Substitutions in a nanobody directed at a HIRAN domain-containing protein

The starting design was a 114-residue nanobody (VHH), modelled against strands and neighbouring loops of a HIRAN domain-containing protein. All structures and outcomes described here are predictions from a structural model, plausible but not verified by measurement.

Target sequence: MKAFITITRLKFHFGSKPFGVGQKVKLVKEPDNEYDSEAIKAELPGLGCAGYVANSPHTVLGDCISAGRLYDKIGDSATVKVVYVLDNAVVCKVKIAEKEKMCGQCIE

Starting nanobody: QVQLQESGGGLVQAGGSLRLSCAASGSNLSDLAVGWYRQAPGKQREFVAISFEDLILSAGSVKGRFTISRDNAKNTVYLQMNSLEPEDTAVYYCNVQEDTKRYWGQGTQVTVSA

Folding the sequences together gives this model.
Amino acid sequence: MKAFITITRLKFHFGSKPFGVGQKVKLVKEPDNEYDSEAIKAELPGLGCAGYVANSPHTVLGDCISAGRLYDKIGDSATVKVVYVLDNAVVCKVKIAEKEKMCGQCIE
Amino acid sequence: QVQLQESGGGLVQAGGSLRLSCAASGSNLSDLAVGWYRQAPGKQREFVAISFEDLILSAGSVKGRFTISRDNAKNTVYLQMNSLEPEDTAVYYCNVQEDTKRYWGQGTQVTVSA
Repeated sequence: MKAFITITRLKFHFGSKPFGVGQKVKLVKEPDNEYDSEAIKAELPGLGCAGYVANSPHTVLGDCISAGRLYDKIGDSATVKVVYVLDNAVVCKVKIAEKEKMCGQCIE
Repeated sequence: QVQLQESGGGLVQAGGSLRLSCAASGSNLSDLAVGWYRQAPGKQREFVAISFEDLILSAGSVKGRFTISRDNAKNTVYLQMNSLEPEDTAVYYCNVQEDTKRYWGQGTQVTVSA
């Protein structure tokens, strides 16, 4: 099962230039985030934090899912792939394990 | 290495429709991320619609009116524009992305008269 997400806040880090289609991006949950307990940061190899998964209707693009909708479907970290780079956002593909396929531990 | 040619622009009355085409050579579009952008006079370039695999994503300002599609046999991407408004007047550009490389066409002018 796959979904799409929007990476935002790029200008506070490295902008859109270091992202490319097919590149791996590491998502890392920030449950202690002061402003959003569902915050998920996006990290690029060798650069660290390069943005955040969008979690508002003003920043989530089209049929992408929000950080809040993704939060309980991944572990503390996950790897995703870039599918399109916009001037101020990056769209990534997330593969989500089906509960019955992957989960002896979905309840937990 | 990828060359893009847009076509289908022109003058149309408000409420009308146009279909833009972006024909590609030098690479097979079927596995590439493809998008349409537009730039109106005095404004920054904005995305209109993008397509990659089963992702189709449109800007809010054109949702329900514009549809991106592909014809892989012709190595061509389309933008169907319906219910056109004067605010849609712009130069429309096709964009293709491969890794960090971004390829642009020369653009096609769309003018929507009241």

Residues are numbered sequentially along each chain, without an antibody numbering scheme. The interface centred on target Y84, a strand residue that lay against binder A33, Y37, I50 and Q97 and formed hydrogen bonds with binder N95 and the G35 backbone. In CDR2, E53 and D54 paired with target lysines, while in CDR3, D99 bonded backbone to backbone with target V21. Framework residues R45 and F47 met target D87 and L86, respectively. Each mutant was made from the parent sequence, meaning the best design at that point, and compared with it.

1. A33->P altered a CDR1 residue that rested against target Y84. The prediction suggested essentially unchanged binding, and the parent sequence was kept. Proline retained the contact and also reached target V21, so its compact ring appeared to fit without adding much.

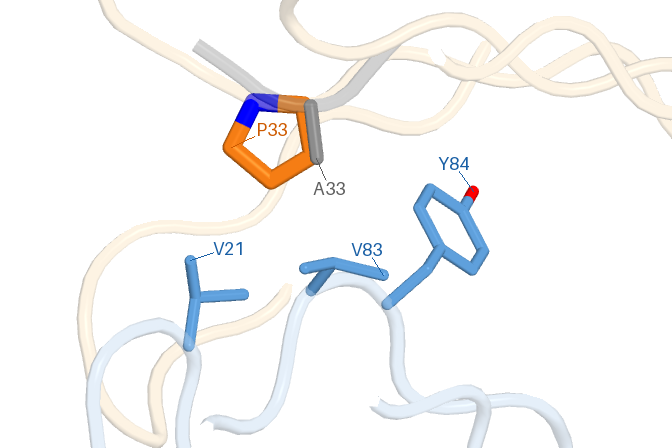
Binder A33->P beside target V21, V83 and Y84, with the old side chain in gray, the new one in orange and target residues in blue. Dashes in these pictures mark polar contacts in a single prediction; a bond that most other predictions lack is treated as absent in the text.

2. D54->Y + Q97->W replaced a CDR2 aspartate paired with target K2 and a CDR3 glutamine that touched target Y84 and V85 and bonded to the V85 backbone. The pair was expected to weaken the complex greatly and was discarded. The model could not place this mutant reliably. Lost polar bonds or added bulk could have been responsible, at either position.

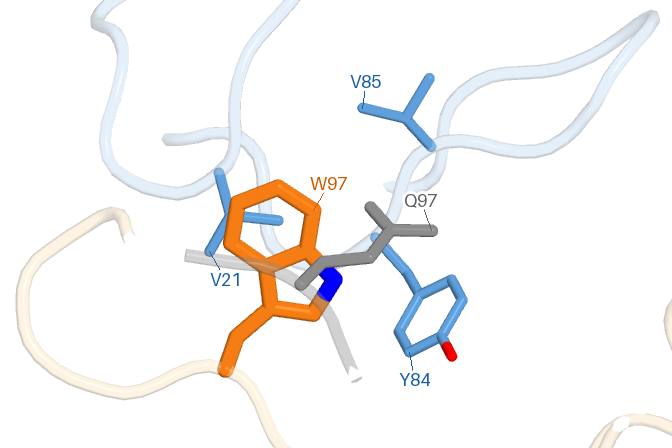
Binder Q97->W with target V21, Y84 and V85.

3. I50->W enlarged a CDR2 side chain lying against target Y84. Relative to the parent sequence, it was predicted to be highly detrimental and was dropped. No dependable binding arrangement emerged, possibly because the rigid indole was too large for the space beside the tyrosine.

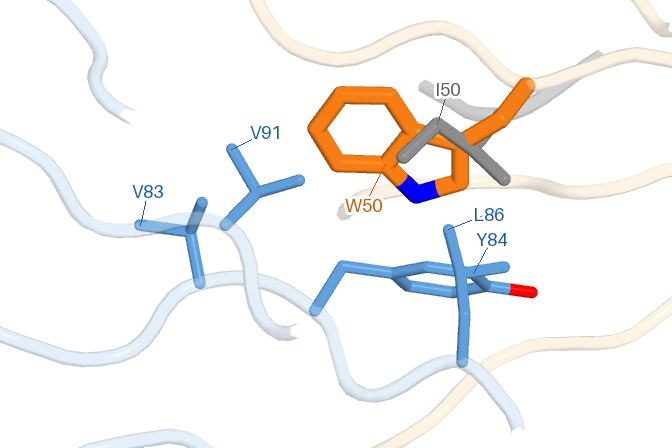
Binder I50->W with target V83, Y84, L86 and V91.

4. L57->R + D99->H changed a CDR2 leucine touching target L61 and G62 and the CDR3 residue bonded to the backbone of target V21. The mutant was predicted to be about as good a binder as the parent sequence, which stayed. Arginine kept the leucine's contacts, and histidine kept the backbone bond while adding another to target V21. Further contacts, including a hydrogen bond from binder Y37 to target Y84, brought no evident benefit.

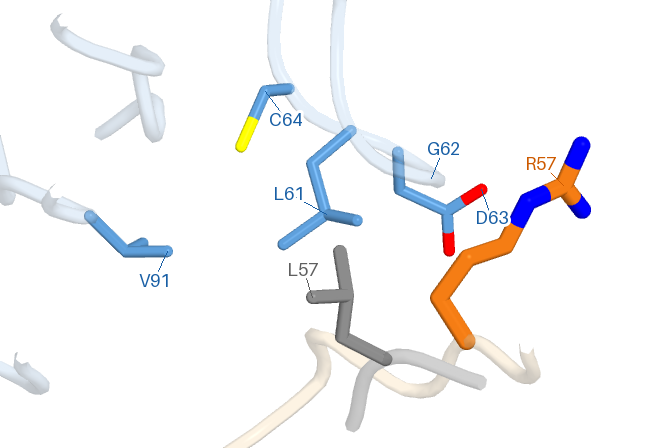
Binder L57->R with target L61, G62, D63 and C64.

5. F52->L removed a CDR2 aromatic ring that lay on target V83. In the model, this sequence bound with much the same tightness, and it was not adopted. Leucine still met target V83, although the nanobody shifted, and target Y84 formed a hydrogen bond with binder Y37 in place of G35. A smaller hydrophobic side chain apparently sufficed.

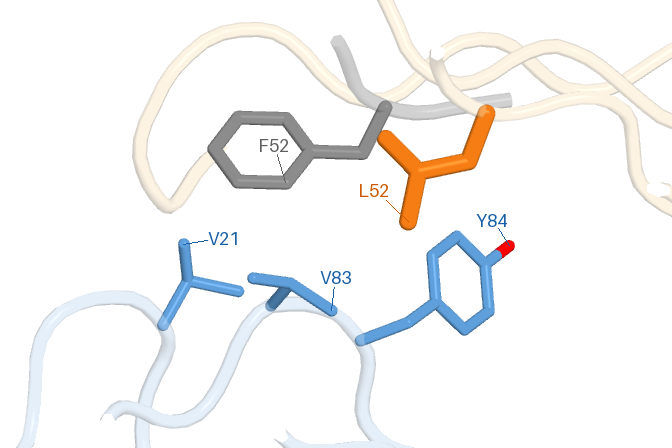
Binder F52->L with target V21, V83 and Y84.

6. F52->Y added a hydroxyl to the same ring over target V83. The calculation suggested little change in binding, so phenylalanine remained. Tyrosine touched both V21 and V83 of the target, and probably did much the same job as the original ring.

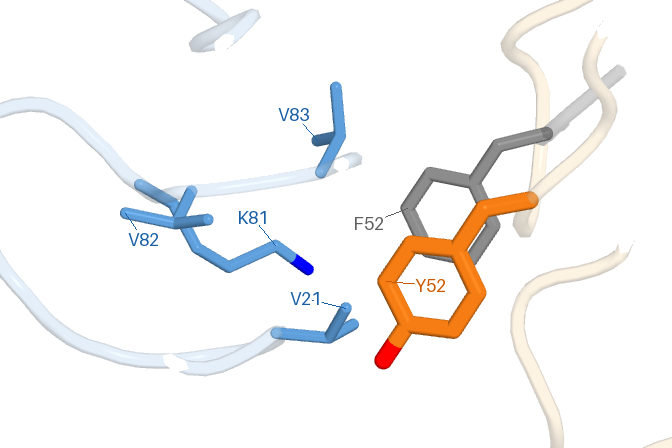
Binder F52->Y with target V21, K81, V82 and V83.

7. E53->Q + N95->S neutralised the CDR2 partner of target K2 and K93 and shortened a CDR3 side chain bonded to target Y84. Together they were expected to weaken the complex severely, and neither was kept. The model gave no trustworthy placement. Glutamine cannot form salt bridges and serine may not have reached the tyrosine, but the two effects could not be separated.

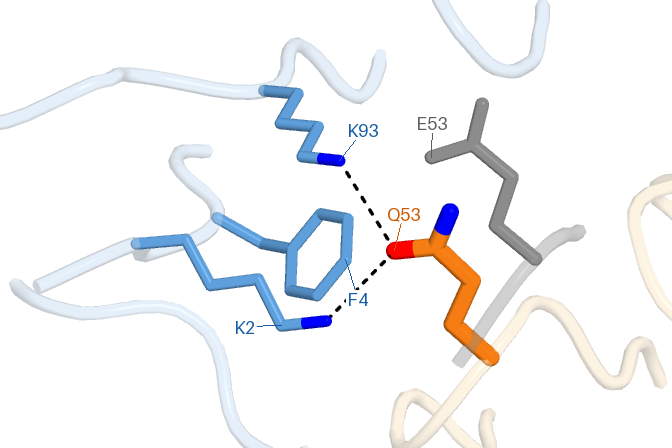
Binder E53->Q with target K2, F4 and K93.

8. F52->K + L55->I altered CDR2 residues that contacted target V83 and F4, respectively. The combination was predicted to be detrimental and was set aside. Both contacts survived, with lysine also reaching target V21 and isoleucine target V83. Binder G35 lost its bond to target Y84, but mutant 5 had tolerated that loss. A charge beside two valines, or the different branching of isoleucine, may have been the cost.

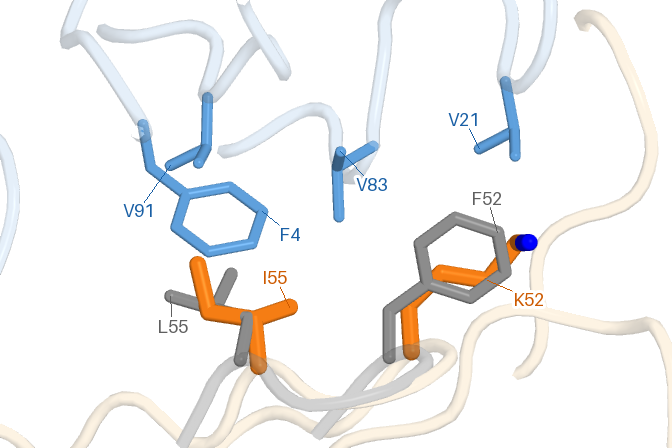
Binder F52->K + L55->I with target F4, V21, V83 and V91.

9. I56->R + T100->F replaced a CDR2 residue with no consistent target contact and a CDR3 residue that only grazed target F19 and G20. This mutant was predicted to be the stronger binder and became the parent sequence. Phenylalanine spread across target P18, F19, G20 and Q23, while arginine brushed target D63. Binder A33, I50 and F52 also gained contacts. Better coverage of the loop and a positive charge near an aspartate were both plausible contributions.

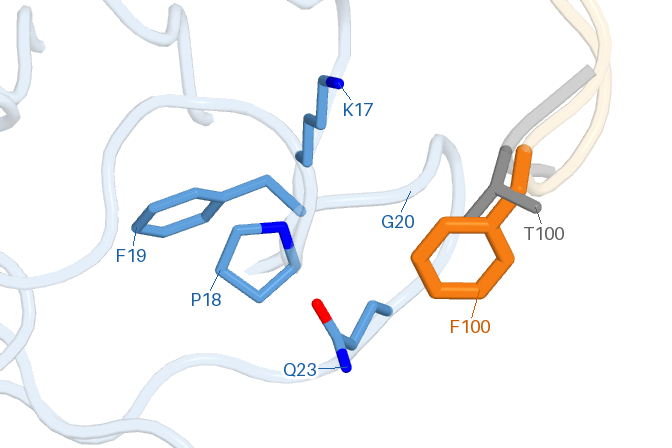
Binder T100->F with target K17, P18, F19, G20 and Q23.

10. I50->M changed the CDR2 isoleucine, which now touched target Y84 and L86. The sequence containing it bound more tightly in the model and was carried forward. Methionine kept only the Y84 contact, while binder L55 gained target D63 and binder Y37 left target Y84. These contacts did not explain the gain, although a flexible, unbranched chain may have settled beside the tyrosine more easily than isoleucine or tryptophan.

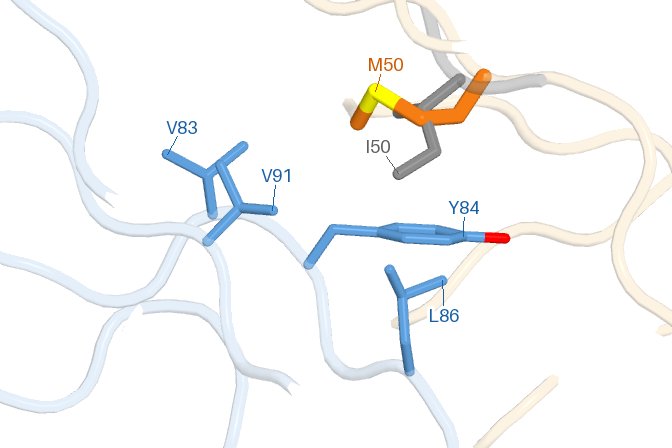
Binder I50->M with target V83, Y84, L86 and V91.

11. D99->G removed the side chain from the CDR3 residue bonded to target V21. Modelling suggested about the same binding, and the parent sequence stood. The hydrogen bond persisted, consistent with its needing only main-chain atoms.

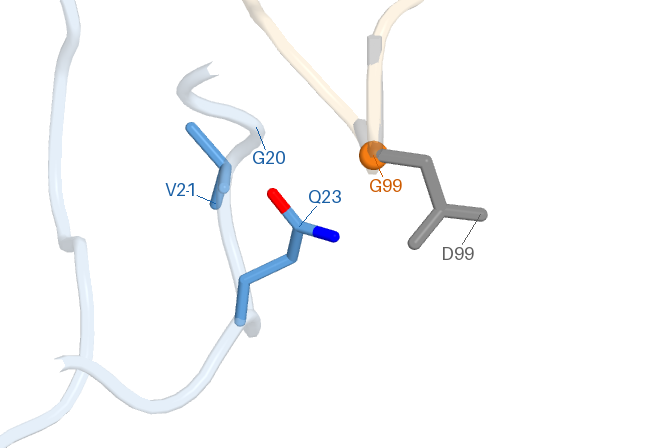
Binder D99->G with target G20, V21 and Q23.

12. D99->A + R102->P changed that same partner of target V21 and a CDR3 arginine in marginal contact with target V85 and D87. The pair was expected to leave the complex about as stable and was not retained. Alanine preserved the backbone bond, proline made no lasting contact, and binder F100 lost touch with target Q23. Neither original side chain seemed essential.

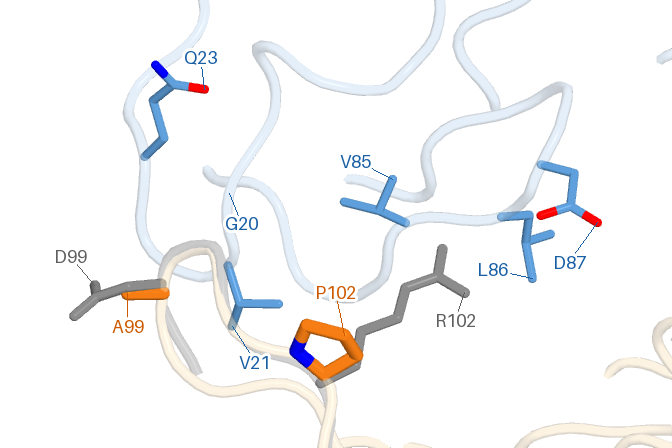
Binder D99->A + R102->P with target V21, Q23, V85 and D87.

13. R102->Q removed the charge from the arginine that skimmed target V85 and D87. It was predicted to be neutral for binding, so arginine stayed. Glutamine did not engage the target, suggesting that any attraction to target D87 from this position had counted for little.

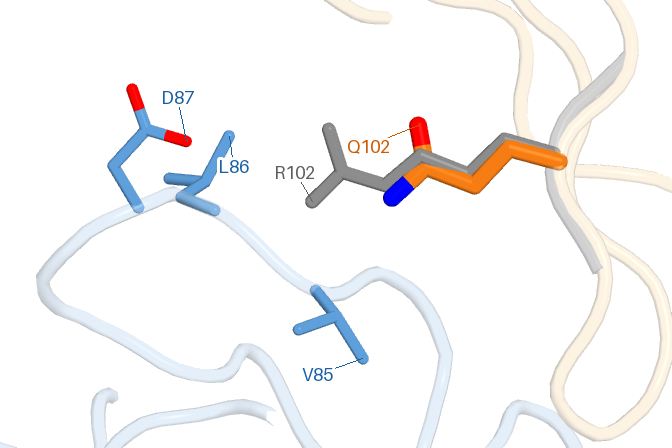
Binder R102->Q with target V85, L86 and D87.

14. N95->R + F100->G replaced, within CDR3, a hydrogen-bond partner of target Y84 and the ring covering target P18, F19, G20 and Q23. The mutant was predicted to be a much weaker binder and was rejected. Arginine scarcely reached the tyrosine, glycine had no stable contact, and binder Q97 lost its hold on target Y84 and V85. The long arginine may have disrupted the centre of the interface, though removal of the ring could also have mattered.

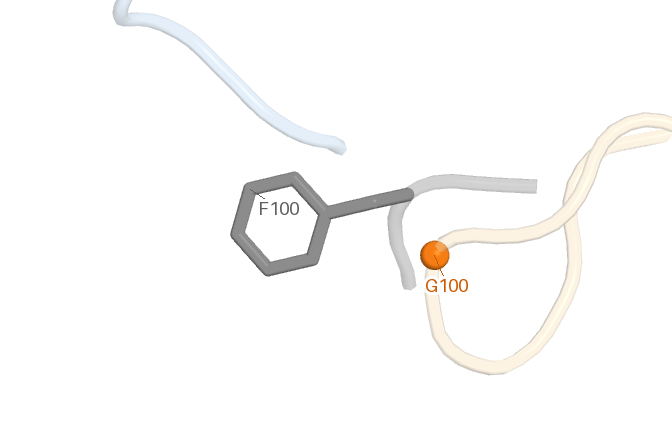
Binder F100->G, with the old binder laid onto the new pose and no target residue near enough to be drawn.

15. R56->H + Q97->Y changed the CDR2 arginine at the fringe of target G62 and D63 and the CDR3 glutamine that contacted target V21, Y84 and V85. This sequence bound far more loosely in the model and was discarded. Histidine remained peripheral, while tyrosine lost the glutamine's contact with target Y84 and its bond to the V85 backbone. Binder D99 also lost its backbone bond, and F100 part of its packing. An aromatic residue at 97 may have displaced CDR3, in keeping with mutant 2, but neither mutant tested this alone.

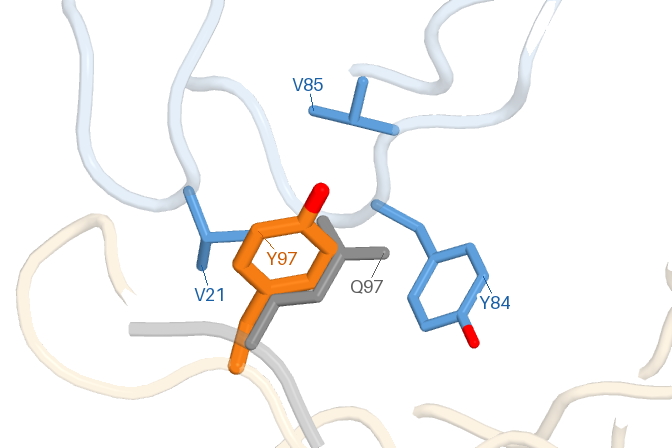
Binder Q97->Y with target V21, Y84 and V85.

16. L57->I moved the branch point of the CDR2 side chain touching target L61 and G62. It was expected to strengthen the complex and entered the parent sequence. Isoleucine kept only the L61 contact, but neighbouring binder R56 gained a backbone-to-backbone hydrogen bond with target D63. Beta-branched residues favour extended conformations, which may have aligned the chain for that bond.

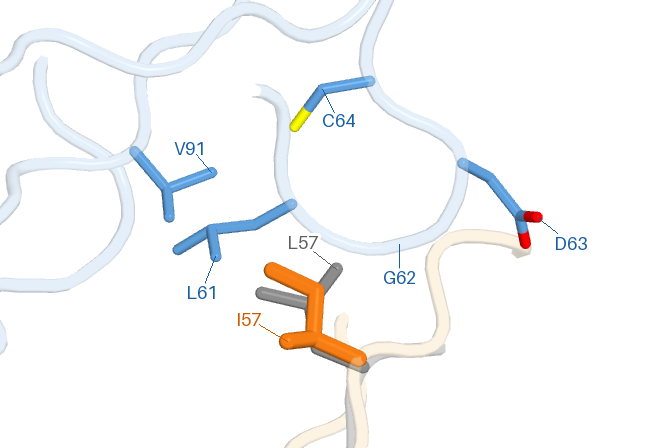
Binder L57->I with target L61, G62, D63 and C64.

17. A33->L enlarged the CDR1 alanine beside target Y84. Relative to the parent sequence, it was predicted to be strongly detrimental and was dropped. Leucine still touched the tyrosine, but target Y84 lost its hydrogen bonds with binder G35 and N95 and its contact with Q97, meeting binder Y37 and F47 instead. Leucine probably crowded a site that had accommodated the more compact proline.

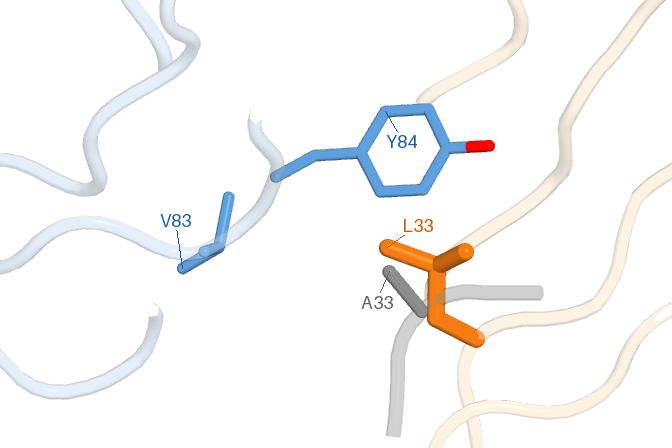
Binder A33->L with target V83 and Y84.

18. E98->M replaced a CDR3 glutamate that lightly touched target V21. The mutant was predicted to be an equally good binder, and the parent sequence was kept. Methionine made the same faint contact, probably too little for its hydrophobicity to help.

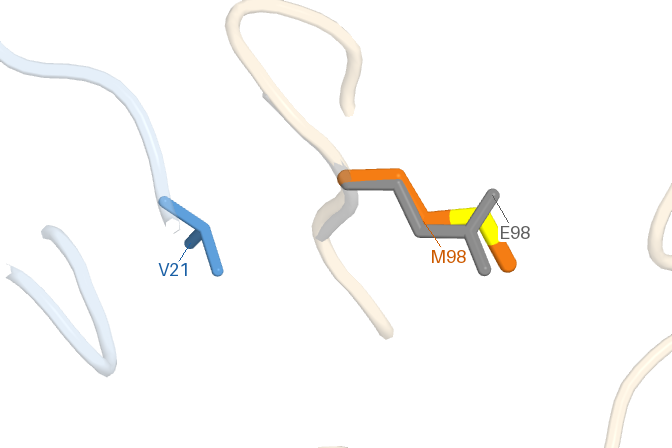
Binder E98->M with target V21.

19. F100->L exchanged the CDR3 ring lying over target P18, F19, G20 and Q23 for an aliphatic side chain. The modelled sequence bound about as tightly, and phenylalanine was retained. Leucine touched only target G20, and binder R102 lost a hydrogen bond to the backbone of target V85. The ring's broad coverage therefore appeared dispensable, a reason not to credit it alone for the gain in mutant 9.

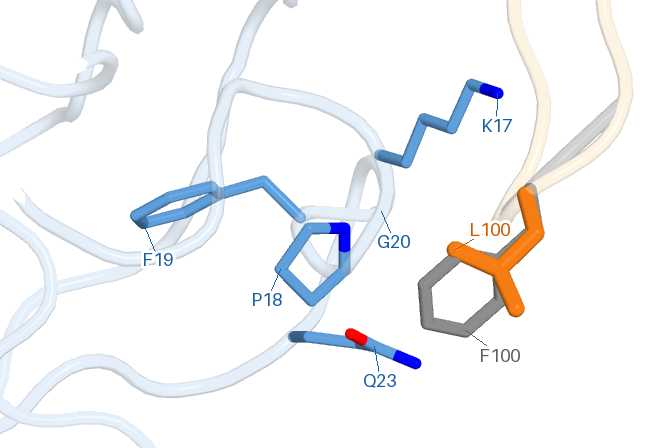
Binder F100->L with target K17, P18, F19, G20 and Q23.

The best design overall was mutant 16, which carried I50->M + I56->R + L57->I + T100->F and was predicted to bind far better than the starting nanobody.

Final sequence: QVQLQESGGGLVQAGGSLRLSCAASGSNLSDLAVGWYRQAPGKQREFVAMSFEDLRISAGSVKGRFTISRDNAKNTVYLQMNSLEPEDTAVYYCNVQEDFKRYWGQGTQVTVSA

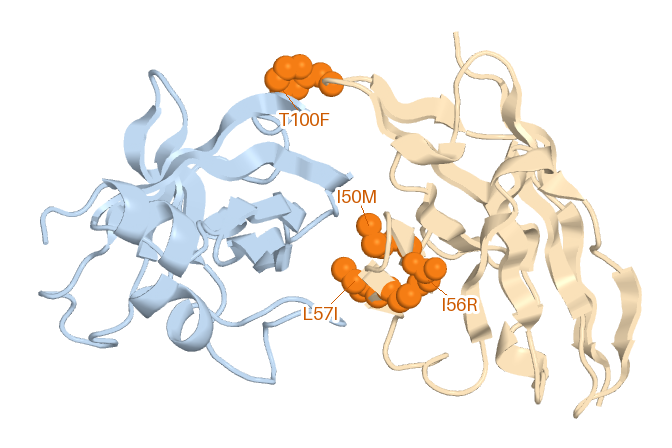
The whole final complex, with the target in pale blue, the binder in pale orange and the side chains that differ from the start as orange spheres.

The predictions favoured a binder that fitted closely around target Y84, with a compact residue at 33, flexible methionine at 50, hydrogen bonds from G35 and N95, and Q97 reaching the backbone of target V85. In CDR2, the favoured design kept acidic residues at 53 and 54 facing the target's lysines, and hydrophobic or aromatic residues at 52 and 55 over target F4 and V83. Isoleucine was preferred at 57, beside the backbone bond from binder R56 to target D63. Phenylalanine and leucine served about equally at 100, and binder positions 98, 99 and 102 tolerated every substitution tried.

The clearest changes to avoid were leucine at 33 and tryptophan at 50, each of which added bulk beside target Y84 and sharply reduced predicted binding. The predictions also disfavoured mutants that replaced binder N95 or Q97, removed the acid at 53 or 54, or placed lysine at 52 or glycine at 100, although these changes were tested only in pairs.